The target is a Gnk2-homologous domain-containing protein from Myrtoideae.

Target sequence: MATFQRIATIASAIFFTFHVARGKPDTTLVAKVCNGAKYSPWSTYDYNIGQVLDCLFDFTADSGFNKYCQSTGDDNKCYGHAACNGAISHSDCTTCLREAWKYIFDGCIYSIGAQVQLKDCRIRYEQYPFTE

Starting minibinder sequence: MIDFANMSEEELREVFRRAARRNGFDPDDPSFALEDADEFANFDPLRHVAGMSREQLADHLRIALRRFDILGPDSVRGRRSLVMAAFYEQALQ

Modelled complex:
């Protein structure tokens, strides 16, 4: 009885520590900047933002937490950048970038360019190439 | 490829209902009703998908579904993304 209770208690403590150690990214909004100019829904540029979103979402963590992407083709190109806090995990970087895109889509409605800084990550996109 | 130009409004609505059910949403929920937004009222799916390859359609579908996943069903842009995914999915069948 006592040995079984100690094993169950140790397993619970290990399980809890493992879950806490995985953590969650800090997605507290620090800053959001929306370009006042708008793009048309269903436009090529609307799709091109989506391509940049996919590229940044899929590859930033695997590219040293710092990634530049651009849309394909020559028409109305979109250019984007994402970065994550180097102290968080790969999965936390991806989770943070999901929240950053949500802040953009909810807050920078149809903006031709935007940037969002969260505590643990940032995203920026523009109609022109840029470095930051 | 489905010929959207020969679809009635009712048939287009059924495409939407099928896609919503396939993704676990009730298409009769008022939150999925298309808004009165003029931008969507002038949507021409045949013109929009004209010249797309199957690879481009699949990529558009993936992007529309991810956008819906991020924005959710309570977002107007989220619901519109699900409608767009339905059109791309139908065009691929």
């Amino acid at each position: 009885m006592a040995t079984f209770q100690r094993i169950a208690t140790i397993a619970s403590a290990i399980f809890f520590t493992f879950h806490v150690a995985r953590g969650k990214p800090d997605t507290t909004l620090v800053a959001k900047v929306c370009n006042g100019a708008k793009y048309s829904p269903w436009s090529t540029y609307d799709y091109n933002i989506g391509q940049v979103l996919d590229c940044l979402f899929d590859f930033t963590a695997d590219s040293g937490f710092n990634k530049y992407c651009q849309s394909t083709g020559d028409d109305n190109k979109c250019y984007g950048h994402a970065a994550c806090n180097g102290a968080i995990s790969h999965s936390d970087c991806t989770t943070c970038l999901r929240e950053a895109w949500k802040y953009i889509f909810d807050g920078c409605i149809y903006s031709i360019g935007a940037q969002v800084q969260l505590k643990d990550c940032r995203i920026r996109y523009e109609q022109y190439p840029f470095t930051e | 490829m489905i010929d959207f130009a020969n679809m009635s409004e009712e048939e287009l609505r059924e495409v939407f209902r099928r896609a919503a059910r396939r993704n676990g949403f009730d298409p009769d929920d008022p939150s999925f009703a298309l808004e009165d937004a003029d931008e969507f009222a002038n949507f021409d799916p045949l013109r929009h998908v004209a010249g797309m390859s199957r690879e481009q359609l699949a990529d558009h579908l993936r992007i529309a579904l991810r956008r819906f996943d991020i924005l959710g069903p309570d977002s107007v842009r989220g619901r519109r993304s699900l409608v767009m995914a339905a059109f791309y999915e139908q065009a691929l069948q």

All structures and changes in binding described here are computed rather than measured.

## Variant 1

Binder Phe40, in a loop, rests against target Trp42. Introducing Phe40 to Glu leaves predicted affinity about unchanged, so the starting design remains the template, the best design so far. Glu40 only grazes Trp42, suggesting that this aromatic contact is dispensable.

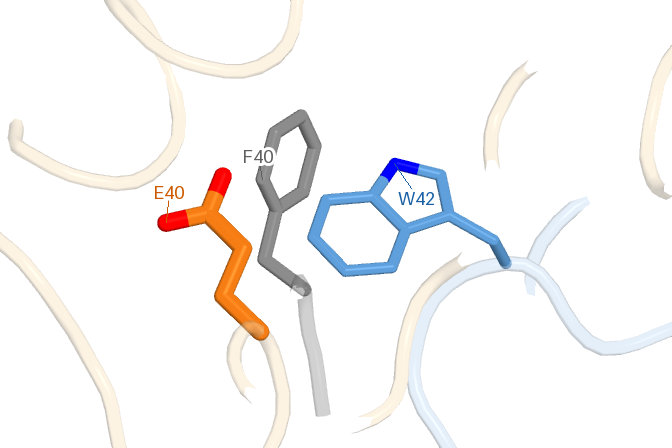
Phe40 to Glu beside target Trp42, with the old side chain gray, the new one orange and target residues blue. Throughout, dashed lines are the polar contacts of just the one model drawn; only those that persist from model to model count as bonds in the text.

## Variant 2

In helix 3, binder Arg67 bonds with the side chain and backbone of target Asp46 and touches Phe105. Arg67 to Asn leaves modelled binding much the same. Asn67 hydrogen-bonds to target Trp101, while binder Arg77 takes over the Asp46 salt bridge, perhaps compensating.

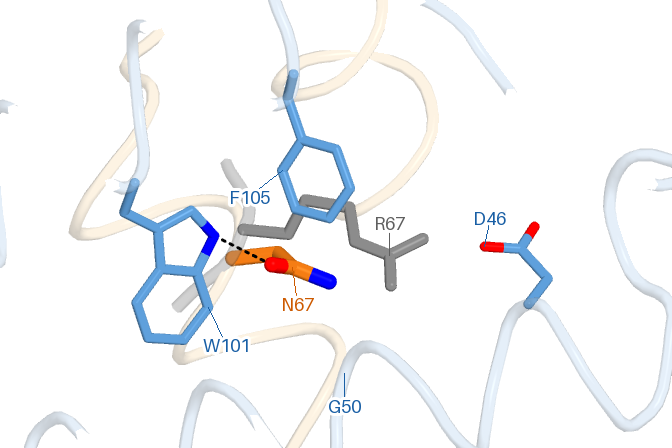
Arg67 to Asn with target Asp46, Trp101 and Phe105.

## Variant 3

Binder Asp59, in helix 3, grazes target Tyr47. If the binder undergoes Asp59 to Tyr, the complex is expected to form less readily. Tyr59 meets target Gln51, but binder Ile63 and Arg77 lose contact with target Tyr47 and Tyr39, respectively, which may outweigh gains elsewhere.

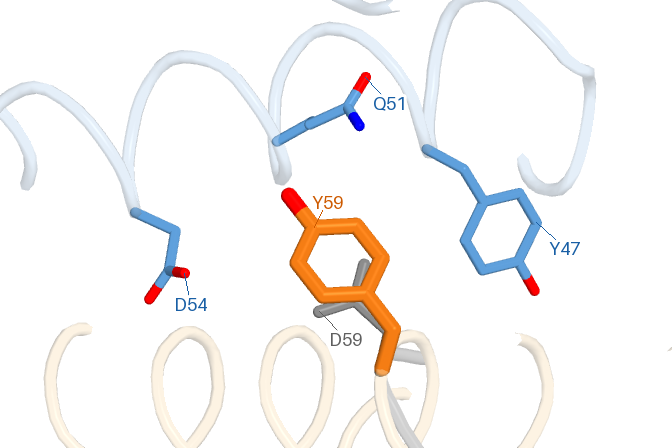
Asp59 to Tyr with target Tyr47, Gln51 and Asp54.

## Variant 4

The mutations are His60 to Leu, Ile70 to Ser and Arg77 to Ile. In helix 3, His60 touches target Tyr47, and Ile70 lies against target Leu53, Trp101 and Lys102. Arg77, in helix 4, hydrogen-bonds to target Tyr39 and the Phe105 backbone. Affinity is estimated to be far lower than the template's. No reliable pose emerges; lost packing and hydrogen bonds could both contribute.

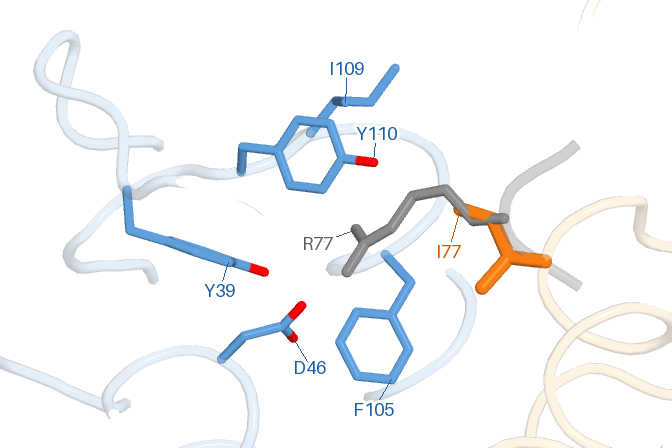
Arg77 to Ile, overlaid on the template's pose, with target Tyr39, Phe105 and Tyr110.

## Variant 5

His60 to Ser, Ile63 to Pro and Met84 to Leu are combined. His60 and Ile63 contact target Tyr47, with Ile63 also covering Gly50 and Gln51, while Met84 in helix 4 touches target Trp42. Relative to the template, the predicted interaction is much weaker. The binder cannot be placed with confidence. Proline may disrupt helix 3, although its effect is not isolated.

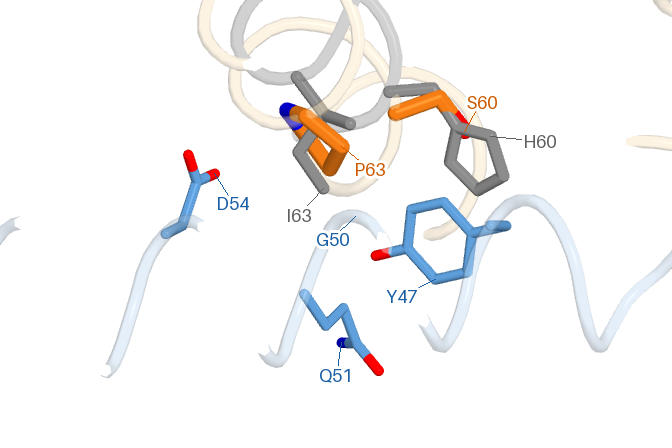
Ile63 to Pro and His60 to Ser, overlaid on the template's pose, with target Tyr47, Gly50 and Gln51.

## Variant 6

Binder loop residues Phe40 and Phe43 touch target Trp42, and Leu71 in helix 3 touches target Phe105. Once Phe40 to Trp, Phe43 to Asp and Leu71 to Tyr are in the sequence, computed affinity is lower. The binder shifts: Trp40 has no stable partner, Asp43 hydrogen-bonds to target Thr44, Tyr45 and Asn76, and Tyr71 stays on Phe105. These polar contacts may be poor substitutes for aromatic packing.

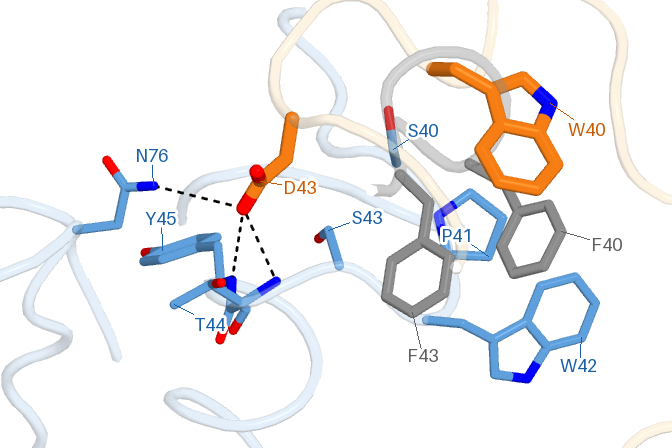
Phe43 to Asp and Phe40 to Trp with target Trp42, Thr44, Tyr45 and Asn76, the old binder overlaid on the new pose.

## Variant 7

Binder Asp59 and Ile63 adjoin target Tyr47, and Arg66 in helix 3 forms salt bridges with target Asp54 and Asp58. Introducing Asp59 to Glu, Ile63 to Val and Arg66 to Glu sharply decreases predicted affinity. The pose is uncertain, but repulsion between Glu66 and the target aspartates is a plausible contributor.

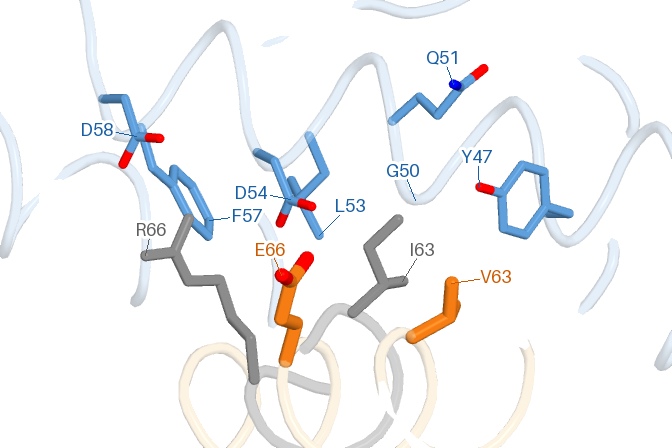
Ile63 to Val and Arg66 to Glu with target Tyr47, Asp54 and Asp58.

## Variant 8

Binder Arg66 pairs with those aspartates, and Arg80 in helix 4 lies against target Trp42. Arg66 to Gln with Arg80 to Lys leaves modelled binding essentially unchanged. Gln66 hydrogen-bonds to target Asp54 and contacts Trp101, while Lys80 stays on Trp42. A neutral hydrogen-bond donor apparently suffices at position 66.

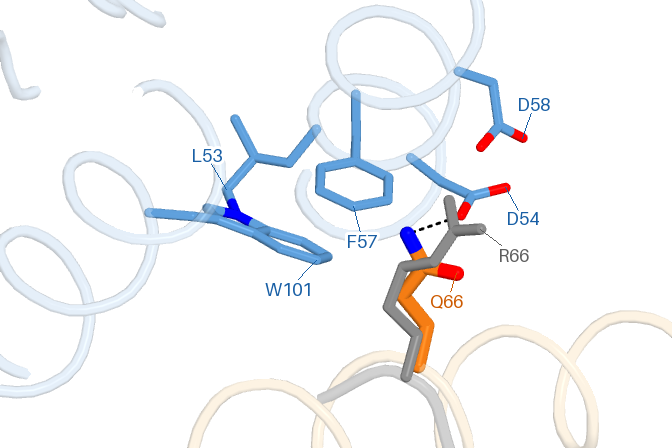
Arg66 to Gln with target Asp54, Asp58 and Trp101.

## Variant 9

The template still has Arg80 against target Trp42. If it undergoes Arg80 to Ala, the complex is predicted to form more readily, and this variant becomes the template. Ala80 scarcely reaches Trp42, and binder Met1 gains contact with target Thr94. Since lysine brought no evident gain, removing a long, positive side chain may relieve crowding or repulsion.

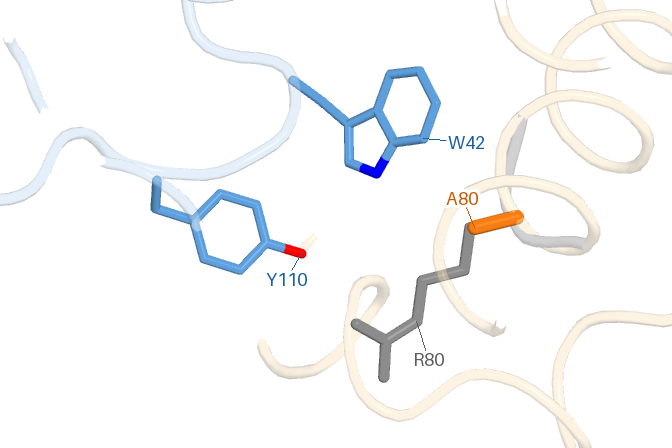
Arg80 to Ala with target Trp42 and Tyr110.

## Variant 10

Ile63 to Lys alters the residue covering target Tyr47, Gly50 and Gln51, and Ala80 to Thr alters one grazing target Trp42. Affinity is estimated to be higher than the template's, and both mutations are carried forward. Thr80 still makes little contact. Lys63 preserves the packing and takes over a salt bridge to target Asp54 from binder Arg62. Its hydrocarbon stem and charged tip may suit this mixed surface, though neither mutation is tested alone.

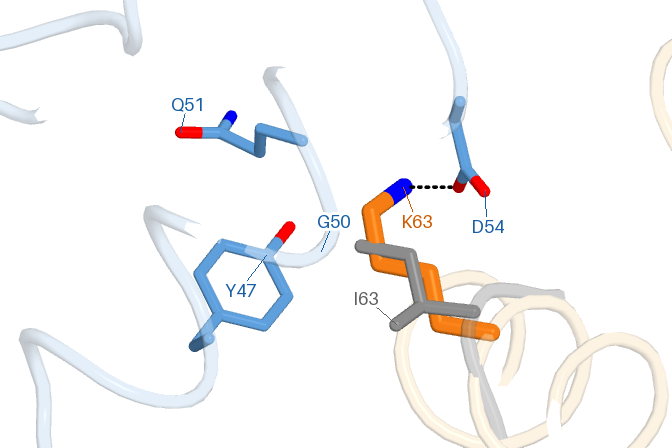
Ile63 to Lys with target Tyr47, Gly50, Gln51 and Asp54.

## Variant 11

Binder loop residue Ala41 has no stable target contact, whereas His60 touches target Tyr47. Relative to the template, Ala41 to Glu with His60 to Arg makes the predicted interaction neither clearly stronger nor weaker, and neither is retained. Glu41 remains unengaged and Arg60 keeps the Tyr47 contact, probably explaining the tolerance.

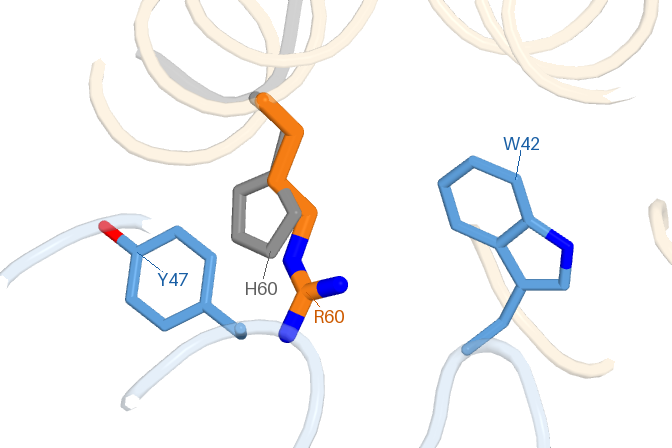
His60 to Arg with target Trp42 and Tyr47.

## Variant 12

Binder Leu71 sits against target Lys102 and Phe105, and loop residue Ser75 hydrogen-bonds to target Asp106. Once Leu71 to Trp and Ser75 to Tyr are present, computed affinity is far lower. Trp71 retains only Phe105, Tyr75 loses the hydrogen bond, and binder Arg66 approaches the like-charged target Arg98. The larger rings may distort the fit.

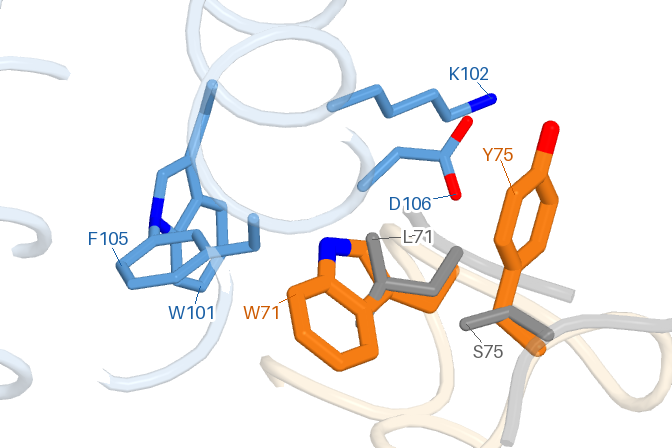
Leu71 to Trp and Ser75 to Tyr with target Lys102, Phe105 and Asp106.

## Variant 13

Binder Leu71 touches target Lys102 and Phe105; Arg77 engages target Tyr39, Asp46 and Tyr110; and Tyr88 in helix 4 grazes target Trp42. Introducing Leu71 to Phe, Arg77 to Met and Tyr88 to Gly greatly decreases predicted affinity. No dependable pose results. Methionine cannot reproduce arginine's polar bonds and glycine can destabilize a helix, so several causes are possible.

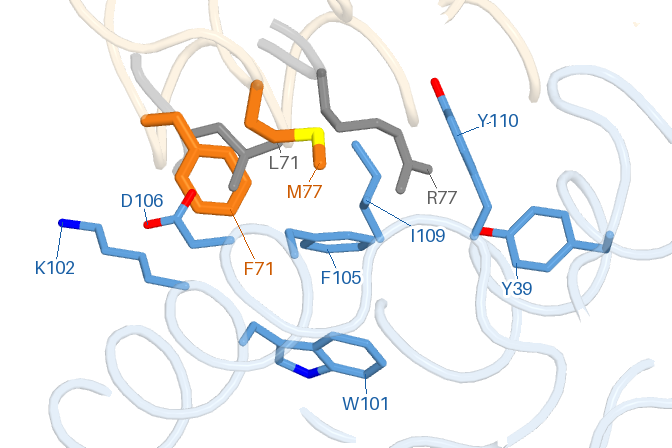
Arg77 to Met and Leu71 to Phe, overlaid on the template's pose, with target Tyr39, Phe105 and Tyr110.

## Variant 14

Binder loop residue Glu39 hydrogen-bonds to target Trp42 and Tyr110, Phe43 touches target Trp42, and Ile70 contacts target Arg98, Trp101 and Lys102. Combining Glu39 to Tyr, Phe43 to Leu and Ile70 to Val weakens modelled binding. Leu43 keeps its partner, but Tyr39 retains only Tyr110 and the shorter Val70 loses Lys102. Either loss could matter.

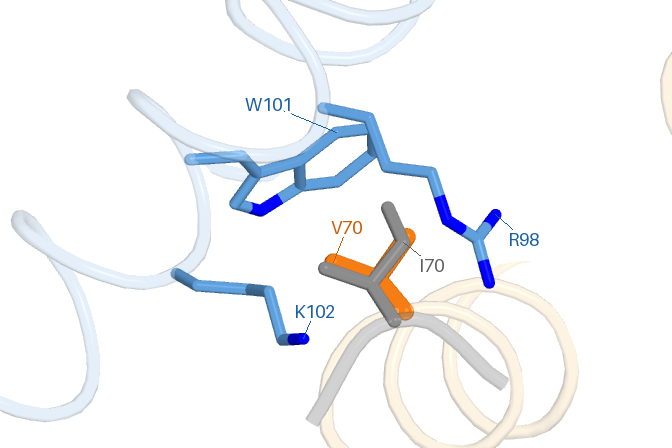
Ile70 to Val with target Arg98, Trp101 and Lys102.

## Variant 15

Binder Val15, in helix 1, has no stable target contact; Lys63 spans target Tyr47, Gly50, Gln51 and Asp54; and Ser75 bonds to target Asp106. With Val15 to Glu, Lys63 to Ser and Ser75 to Gly, the complex is expected to form more readily, making this the template. Ser63 touches only Tyr47, and Glu15 and Gly75 lack steady partners. Binder Arg77 gains a hydrogen bond to the target Phe105 backbone but loses its Asp46 salt bridge. The contacts do not readily explain the gain.

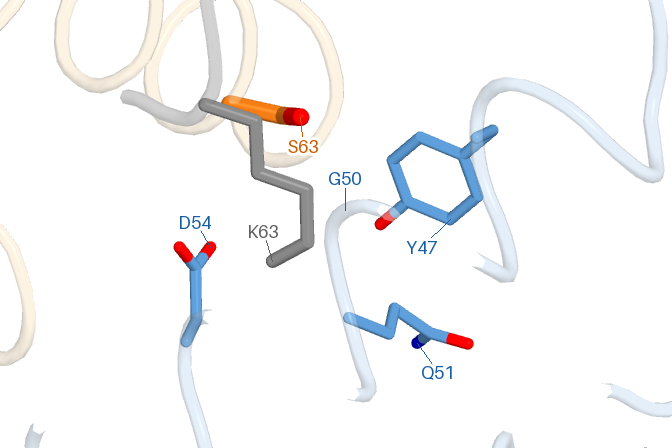
Lys63 to Ser with target Tyr47, Gly50, Gln51 and Asp54.

## Variant 16

Binder Ser81, in helix 4, brushes target Trp42. The Ser81 to Phe variant's affinity is estimated to be close to that of the template, which is kept. Phe81 and binder Phe40 now lie against Trp42, but lost contacts with target Lys102, Phe105 and Tyr110 may offset this.

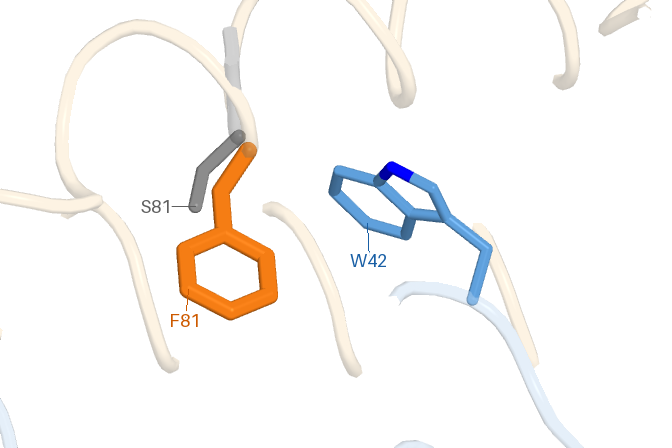
Ser81 to Phe with target Trp42.

## Final design and target preferences

Variant 15 is the best overall and is predicted to bind far better than the starting design. It carries Val15 to Glu, Ile63 to Ser, Ser75 to Gly and Arg80 to Thr.

Final sequence: MIDFANMSEEELREEFRRAARRNGFDPDDPSFALEDADEFANFDPLRHVAGMSREQLADHLRSALRRFDILGPDGVRGRTSLVMAAFYEQALQ

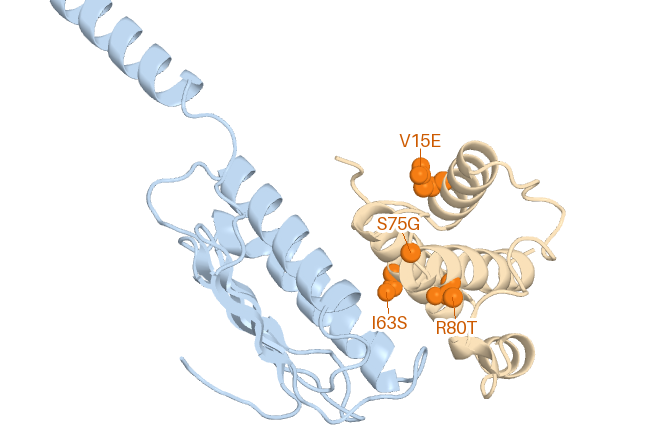
The final complex, with the target pale blue, the binder pale orange and side chains that differ from the start as orange spheres.

The predictions favor a binder whose helix 3 presents aliphatic Ile70 and Leu71 to target Trp101 and Phe105, surrounded by complementary charges: Arg66 for target Asp54 and Asp58, Arg67 for target Asp46, and Asp69 for target Arg98. A neutral amide is tolerated at 66 or 67. Binder Arg77 supplies hydrogen bonds to target Tyr39 and Phe105, while binder Glu39, Phe43 and Met84 gather around target Trp42. Facing target Tyr47, position 60 accepts histidine or arginine, and 63 accepts isoleucine, lysine or serine. A small side chain is favored at 80.

The predictions argue against an acid at 66, proline at 63, tyrosine at 59, aromatic rings at 71, smaller residues at 70 and nonpolar replacements for Arg77. Only tyrosine at 59 is tested alone, so the other cautions are inferences from combined mutations.